Client: The target is an HTH dtxR-type domain-containing protein from the Terrabacteria group.

Target sequence: MQIHESAEDYLEKILMLREENGHVRSVEIANAMGYSKPSISIAMKHLRENGLVRMDTENFIYLTEEGEAIASRIYDRHQTLTQLFVKLGVPSDIAERDACKVEHDLSPESFAALKECSRRL

Starting nanobody, numbered sequentially: QVQLVESGGGLVQAGGSLRLSCAASGSTFGIGLMGWYRQAPGKQREVVATSGRYTPAKYADSVKGRFTISRDNDKNTVDLQMNNLKPEDTADYYCRARQNFPEEPSKDYWGQGTQVTVSS

Consultant: Every structure and binding outcome here is a computed prediction, and nothing has been measured.

Client: What does N100S+F101Y+P102Y do in CDR3?

Consultant: It gives a predicted gain and becomes the current lead. Pro102 touches only the target's Glu65, whereas Tyr102 also lies against Thr64 and Glu68, with a backbone hydrogen bond to the latter. Ser100 keeps Asn100's contact with target Arg18, and position 101 stays peripheral. Tyr102's broader coverage may be responsible, though no replacement is isolated.

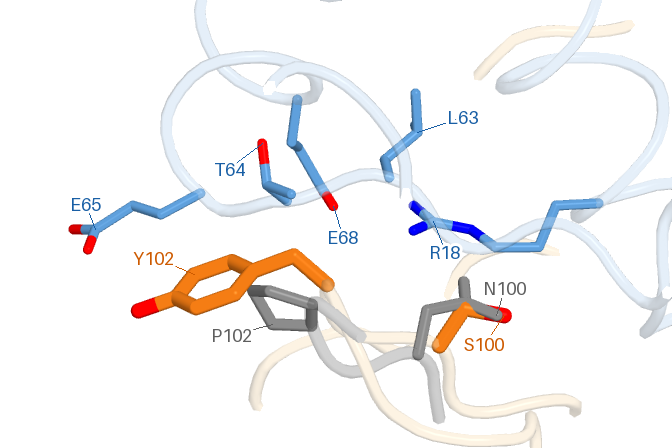
P102Y and N100S near target Arg18, Thr64, Glu65 and Glu68, with old side chains gray, new ones orange and target residues blue. Throughout, dashed lines are the polar contacts of just the one model drawn; the text follows the consensus of the predictions, so the two can differ.

Client: And G52S+S106A on that lead?

Consultant: That is a large predicted loss, with no reliable bound structure. Alanine lacks the hydroxyl that Ser106 uses to bond to the backbone of target Gly22. Ser52 might also crowd CDR2, where glycine just grazes target Glu19.

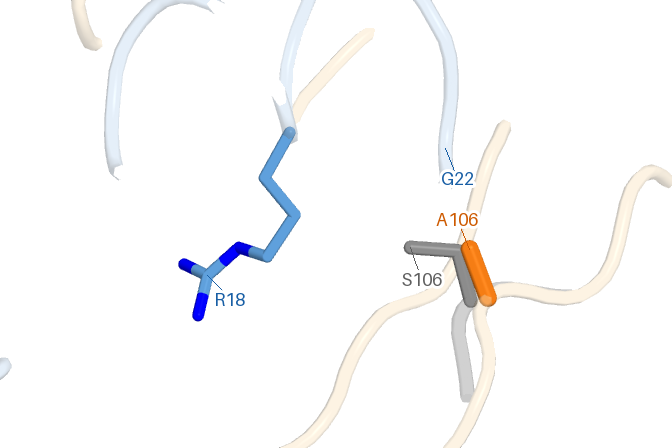
S106A beside target Arg18 and Gly22.

Client: What about G30R+Y101F+S106T?

Consultant: This mutant is predicted to bind more tightly and takes over as the current lead. Thr106 keeps the bond to target Gly22 and adds packing on Arg18, plausibly through its extra methyl. Arg30 in CDR1 brushes target Glu68, which Gly30 does not reach, and the restored Phe101 remains marginal. The gain comes despite losing Tyr102's hydrogen bond and Glu103's salt bridge to target Arg54.

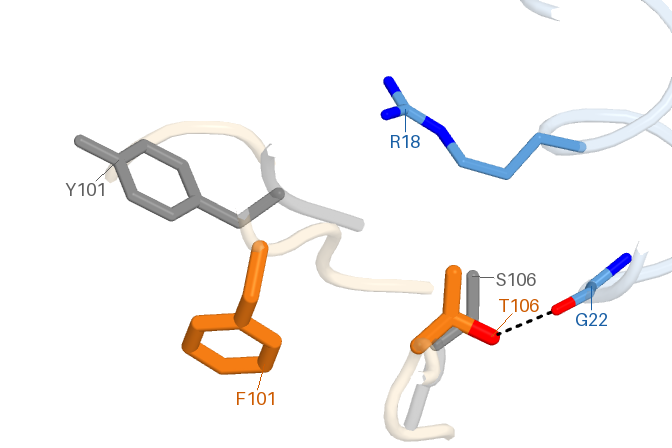
S106T and Y101F with target Arg18 and Gly22.

Client: How does R98T+E103N+P105I fare?

Consultant: It is expected to hurt badly, and no dependable pose emerges. Three CDR3 contacts are altered together. Arg98 bonds to the backbone of target Glu19 and Glu20, Glu103 pairs backbones with target Leu63, and Pro105 rests on target Tyr62. Threonine is probably too short to stand in for arginine, but any of the three could contribute.

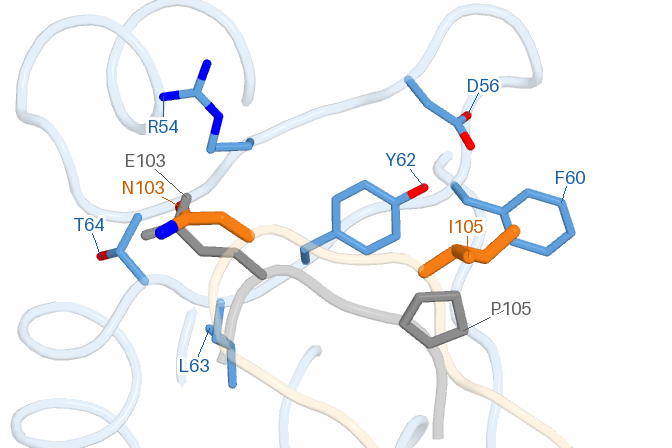
E103N and P105I near target Arg54, Tyr62, Leu63 and Thr64.

Client: What comes of F29S+A57T?

Consultant: A predicted gain makes this the current lead. Neither position, in CDR1 and CDR2 respectively, holds a lasting target contact before or after. Nearby, the binder's Tyr54 picks up packing on target Met16, and Thr55 on Glu19. The loops may settle differently, but direct contacts don't explain the result.

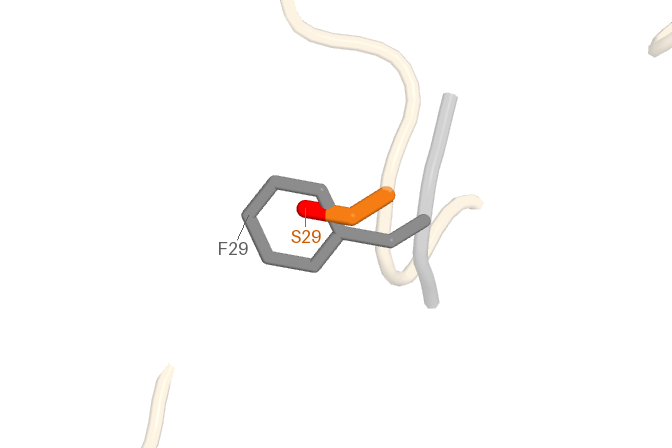
F29S, with no target residue close enough to draw.

Client: And Y54R+R98K+Y102R?

Consultant: It is predicted to bind far more weakly, without a trustworthy pose. The binder's Tyr54 covers target Leu15, Met16, Glu19, Ser72 and Tyr75, and its Tyr102 covers the helix around Glu65. Flexible arginines may replace those flat rings poorly. Lys98 keeps the charge but lacks arginine's forked hydrogen-bonding tip.

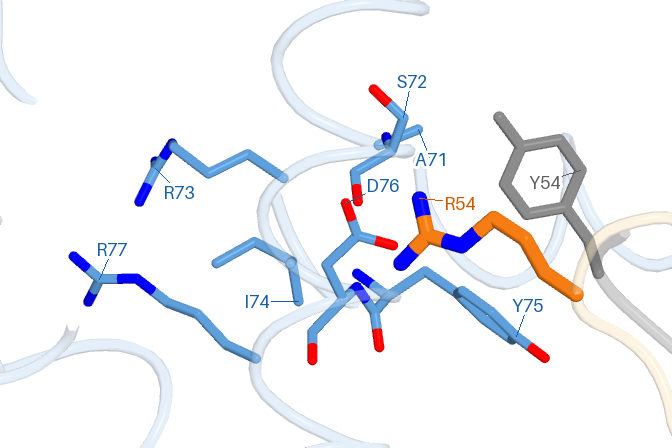
Y54R laid onto the earlier design's pose, near target Ser72, Tyr75 and Asp76.

Client: What happens with R30G+E104R+T106S?

Consultant: The result is a predicted loss. In the current lead, Arg30 forms a salt bridge with target Glu68, although it also sits near the positive Arg18. Glycine gives up that bridge, and Ser106 keeps the bond to target Gly22 but loses the Arg18 packing. Either may matter, while position 104 only skims the target with either charge.

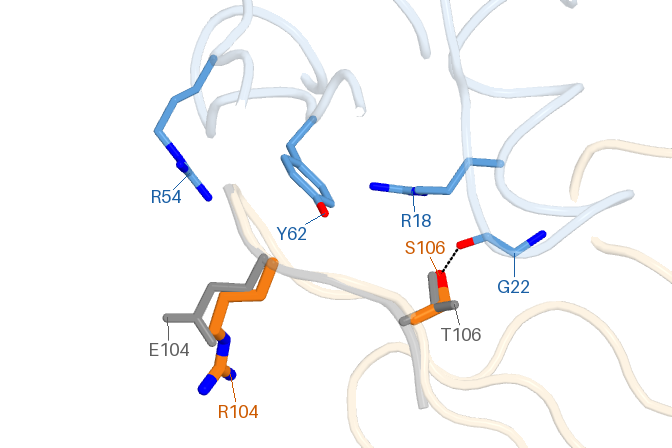
T106S and E104R with target Arg18, Gly22, Arg54 and Tyr62.

Client: How about R53W+Y54R+S100D?

Consultant: This one is expected to hurt. The binder's Arg54 gains hydrogen bonds to target Ser72 and Tyr75, but drops tyrosine's packing on Met16 and Glu19 and brings positive charge near Arg18. Trp53 loses Arg53's backbone bond to target Tyr75. Asp100 turns serine's hydrogen bond with target Arg18 into a salt bridge, which apparently cannot compensate.

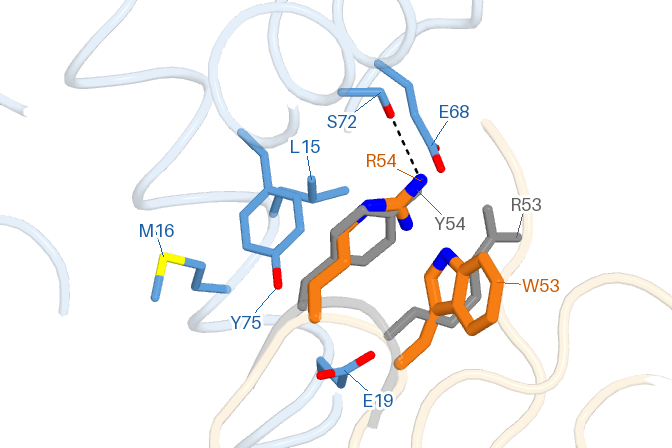
Y54R and R53W among target Leu15, Met16, Glu19, Ser72 and Tyr75.

Client: What is the effect of S29F+R30G+T106P?

Consultant: Predicted binding is much weaker. Pro106 still sits against target Arg18 and Gly22, but has no hydroxyl to make threonine's hydrogen bond. Gly30 forfeits the bridge to target Glu68, and position 29 stays off the interface. The binder's Glu103 regains its salt bridge, so that contact alone seems insufficient.

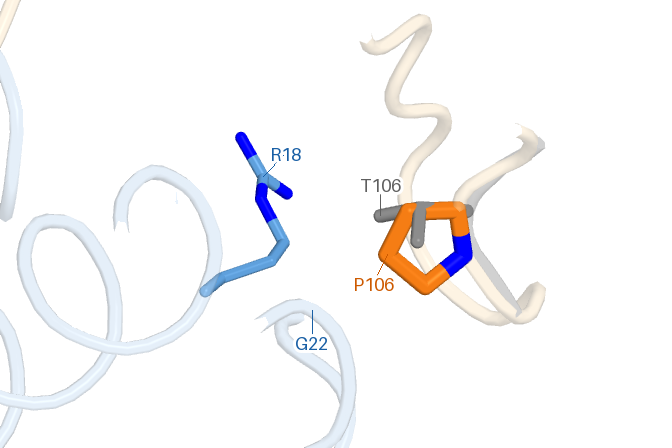
T106P next to target Arg18 and Gly22.

Client: And L33V+Y102H?

Consultant: The pair is predicted to bind more weakly. Val33 in CDR1 touches target Glu19 as leucine does. His102 keeps tyrosine's contacts with target Thr64, Glu65 and Glu68, and even adds a hydrogen bond to Glu68. Both side chains are smaller and might bury less surface, but the contacts leave the loss unexplained.

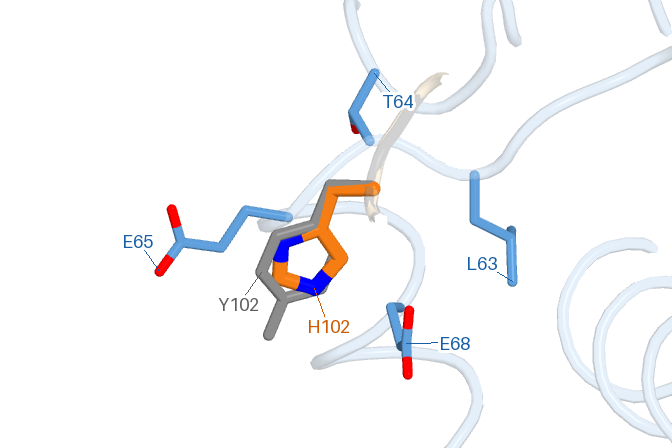
Y102H against target Thr64, Glu65 and Glu68.

Client: Where does R30G+E103G+E104G land?

Consultant: It brings a large predicted loss. Gly103 keeps the backbone bonds to target Arg54 and Leu63 but loses glutamate's packing on Thr64, and Gly30 removes the bridge to target Glu68. Position 104 remains at the fringe, although two adjacent glycines could make CDR3 floppier and costlier to order.

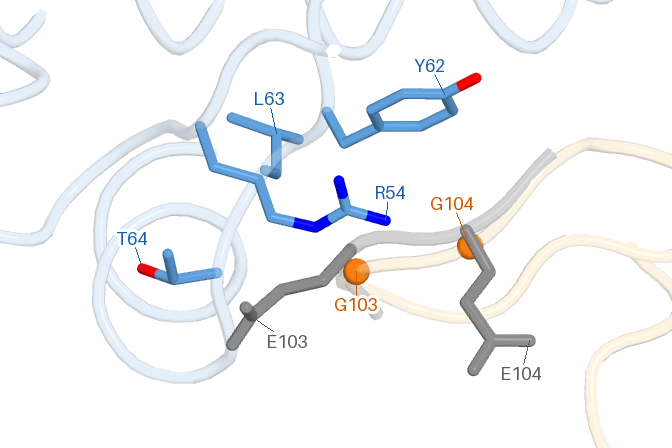
E103G and E104G beside target Arg54, Tyr62, Leu63 and Thr64.

Client: What about T57D+E104Y?

Consultant: It is expected to hurt considerably, for no clear reason in the contacts. Position 57 stays clear of the target, and Tyr104 only grazes target Arg54 and Tyr62, like glutamate. Other contacts shuffle, with the binder's Tyr54 losing target Met16, so the effect may be indirect.

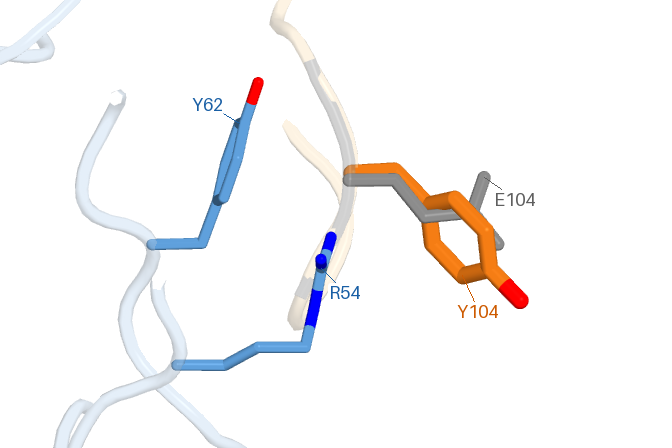
E104Y near target Arg54 and Tyr62.

Client: What does G32N+L33R+T55N change?

Consultant: Predicted binding is about the same, so the current lead stays. Arg33 retains leucine's packing on target Glu19 and adds a salt bridge and a hydrogen bond with Glu20. Asn55 keeps the bonds to target Glu19 and adds one to Met16's backbone, but sheds threonine's packing on Met16, Glu19 and Glu20. Asn32 hardly engages. The polar gains may offset the lost packing.

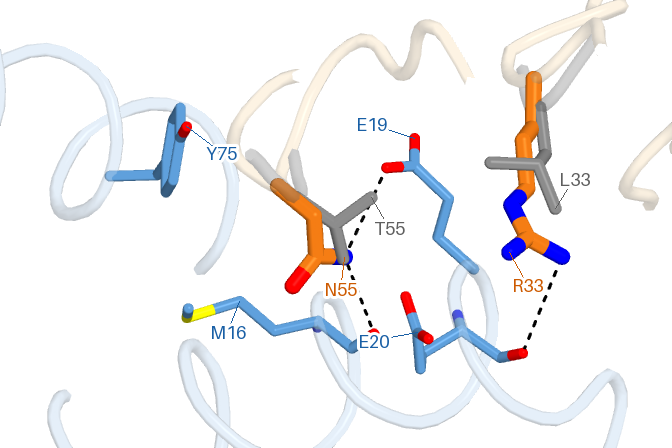
T55N and L33R with target Met16, Glu19 and Glu20.

Client: And R98S+F101L+E103M?

Consultant: The predicted loss is large. Ser98 makes none of arginine's contacts with target Glu19, Glu20 and Gly22. Met103 leans on target Arg54, but the backbone bonds to that residue and Leu63 vanish, and Leu101 loses phenylalanine's faint touch on target Arg18. CDR3 seems to come loose at two separate points.

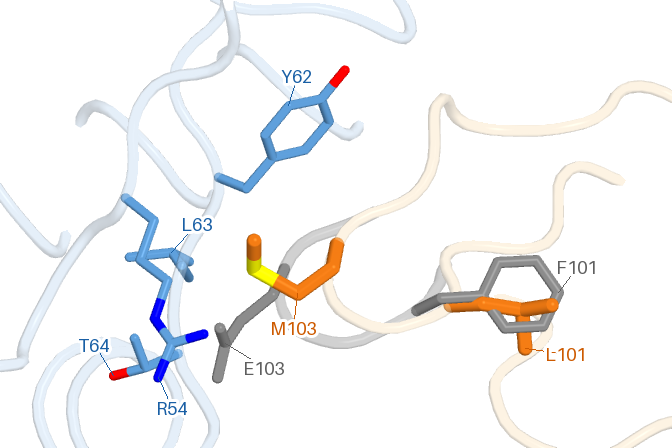
E103M and F101L near target Arg54, Tyr62, Leu63 and Thr64.

Client: How does L33H+R98H compare?

Consultant: It is predicted to bind more weakly. His33 goes beyond leucine, bonding to target Glu19's backbone and packing on Glu20 as well. His98, however, only brushes the target from Glu19 to Gly22, without arginine's hydrogen bonds. Arginine's reach and charge probably suit the end of this acidic helix, where backbone carbonyls are available.

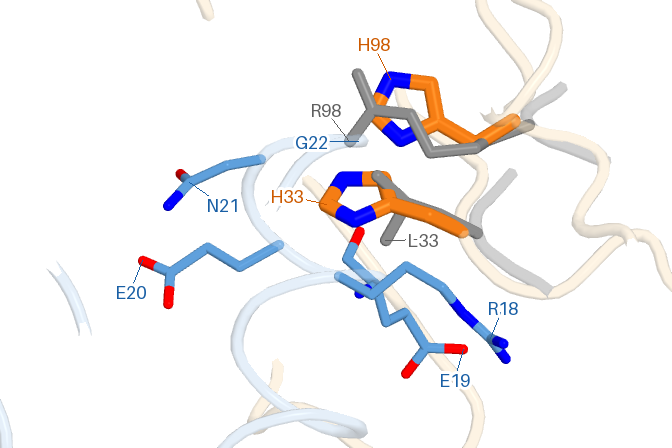
R98H and L33H along the target from Arg18 to Gly22.

Client: Which design is best overall?

Consultant: The one carrying F29S+G30R+A57T+N100S+P102Y+S106T. It has a confidently modelled interface and is predicted to bind far more tightly than the start.

Its sequence: QVQLVESGGGLVQAGGSLRLSCAASGSTSRIGLMGWYRQAPGKQREVVATSGRYTPTKYADSVKGRFTISRDNDKNTVDLQMNNLKPEDTADYYCRARQSFYEEPTKDYWGQGTQVTVSS

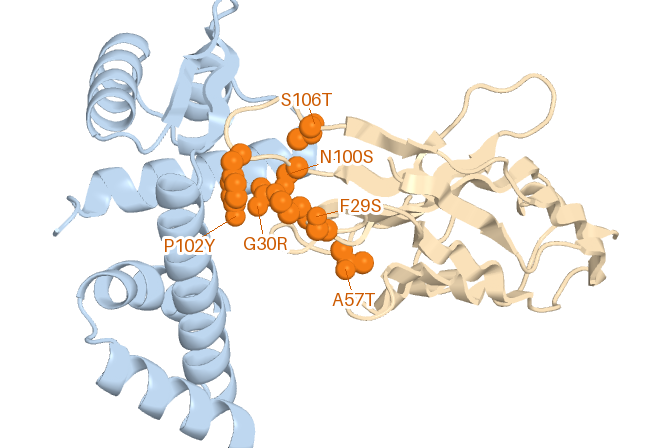
The final complex, with the target pale blue, the binder pale orange and side chains that differ from the start as orange spheres.

Client: So what does this target want from a binder?

Consultant: The predictions favor gripping the target's helix end from Arg18 to Gly22, although replacements come in groups and individual roles are inferred. There they favor arginine at binder position 98 and a small hydroxyl side chain at 106, preferably threonine. In CDR2 they favor Tyr54 spread between target Leu15 and Tyr75, with Arg53 and Thr55 bonding to Glu19 and Lys58 pairing with Glu20.

On the neighboring patch, they favor the binder's Tyr102 over target Thr64, Glu65 and Glu68, Arg30 within reach of Glu68, Glu103 pairing backbones with Leu63, and Pro105 on Tyr62.

They argue against replacing Arg98, removing the hydroxyl at 106, trading the two tyrosines for arginine, or putting glycines at 103 and 104. Extra polar bonds bring no predicted gain in mutants that also give up packing, and even positions with little target contact cannot be assumed free to change.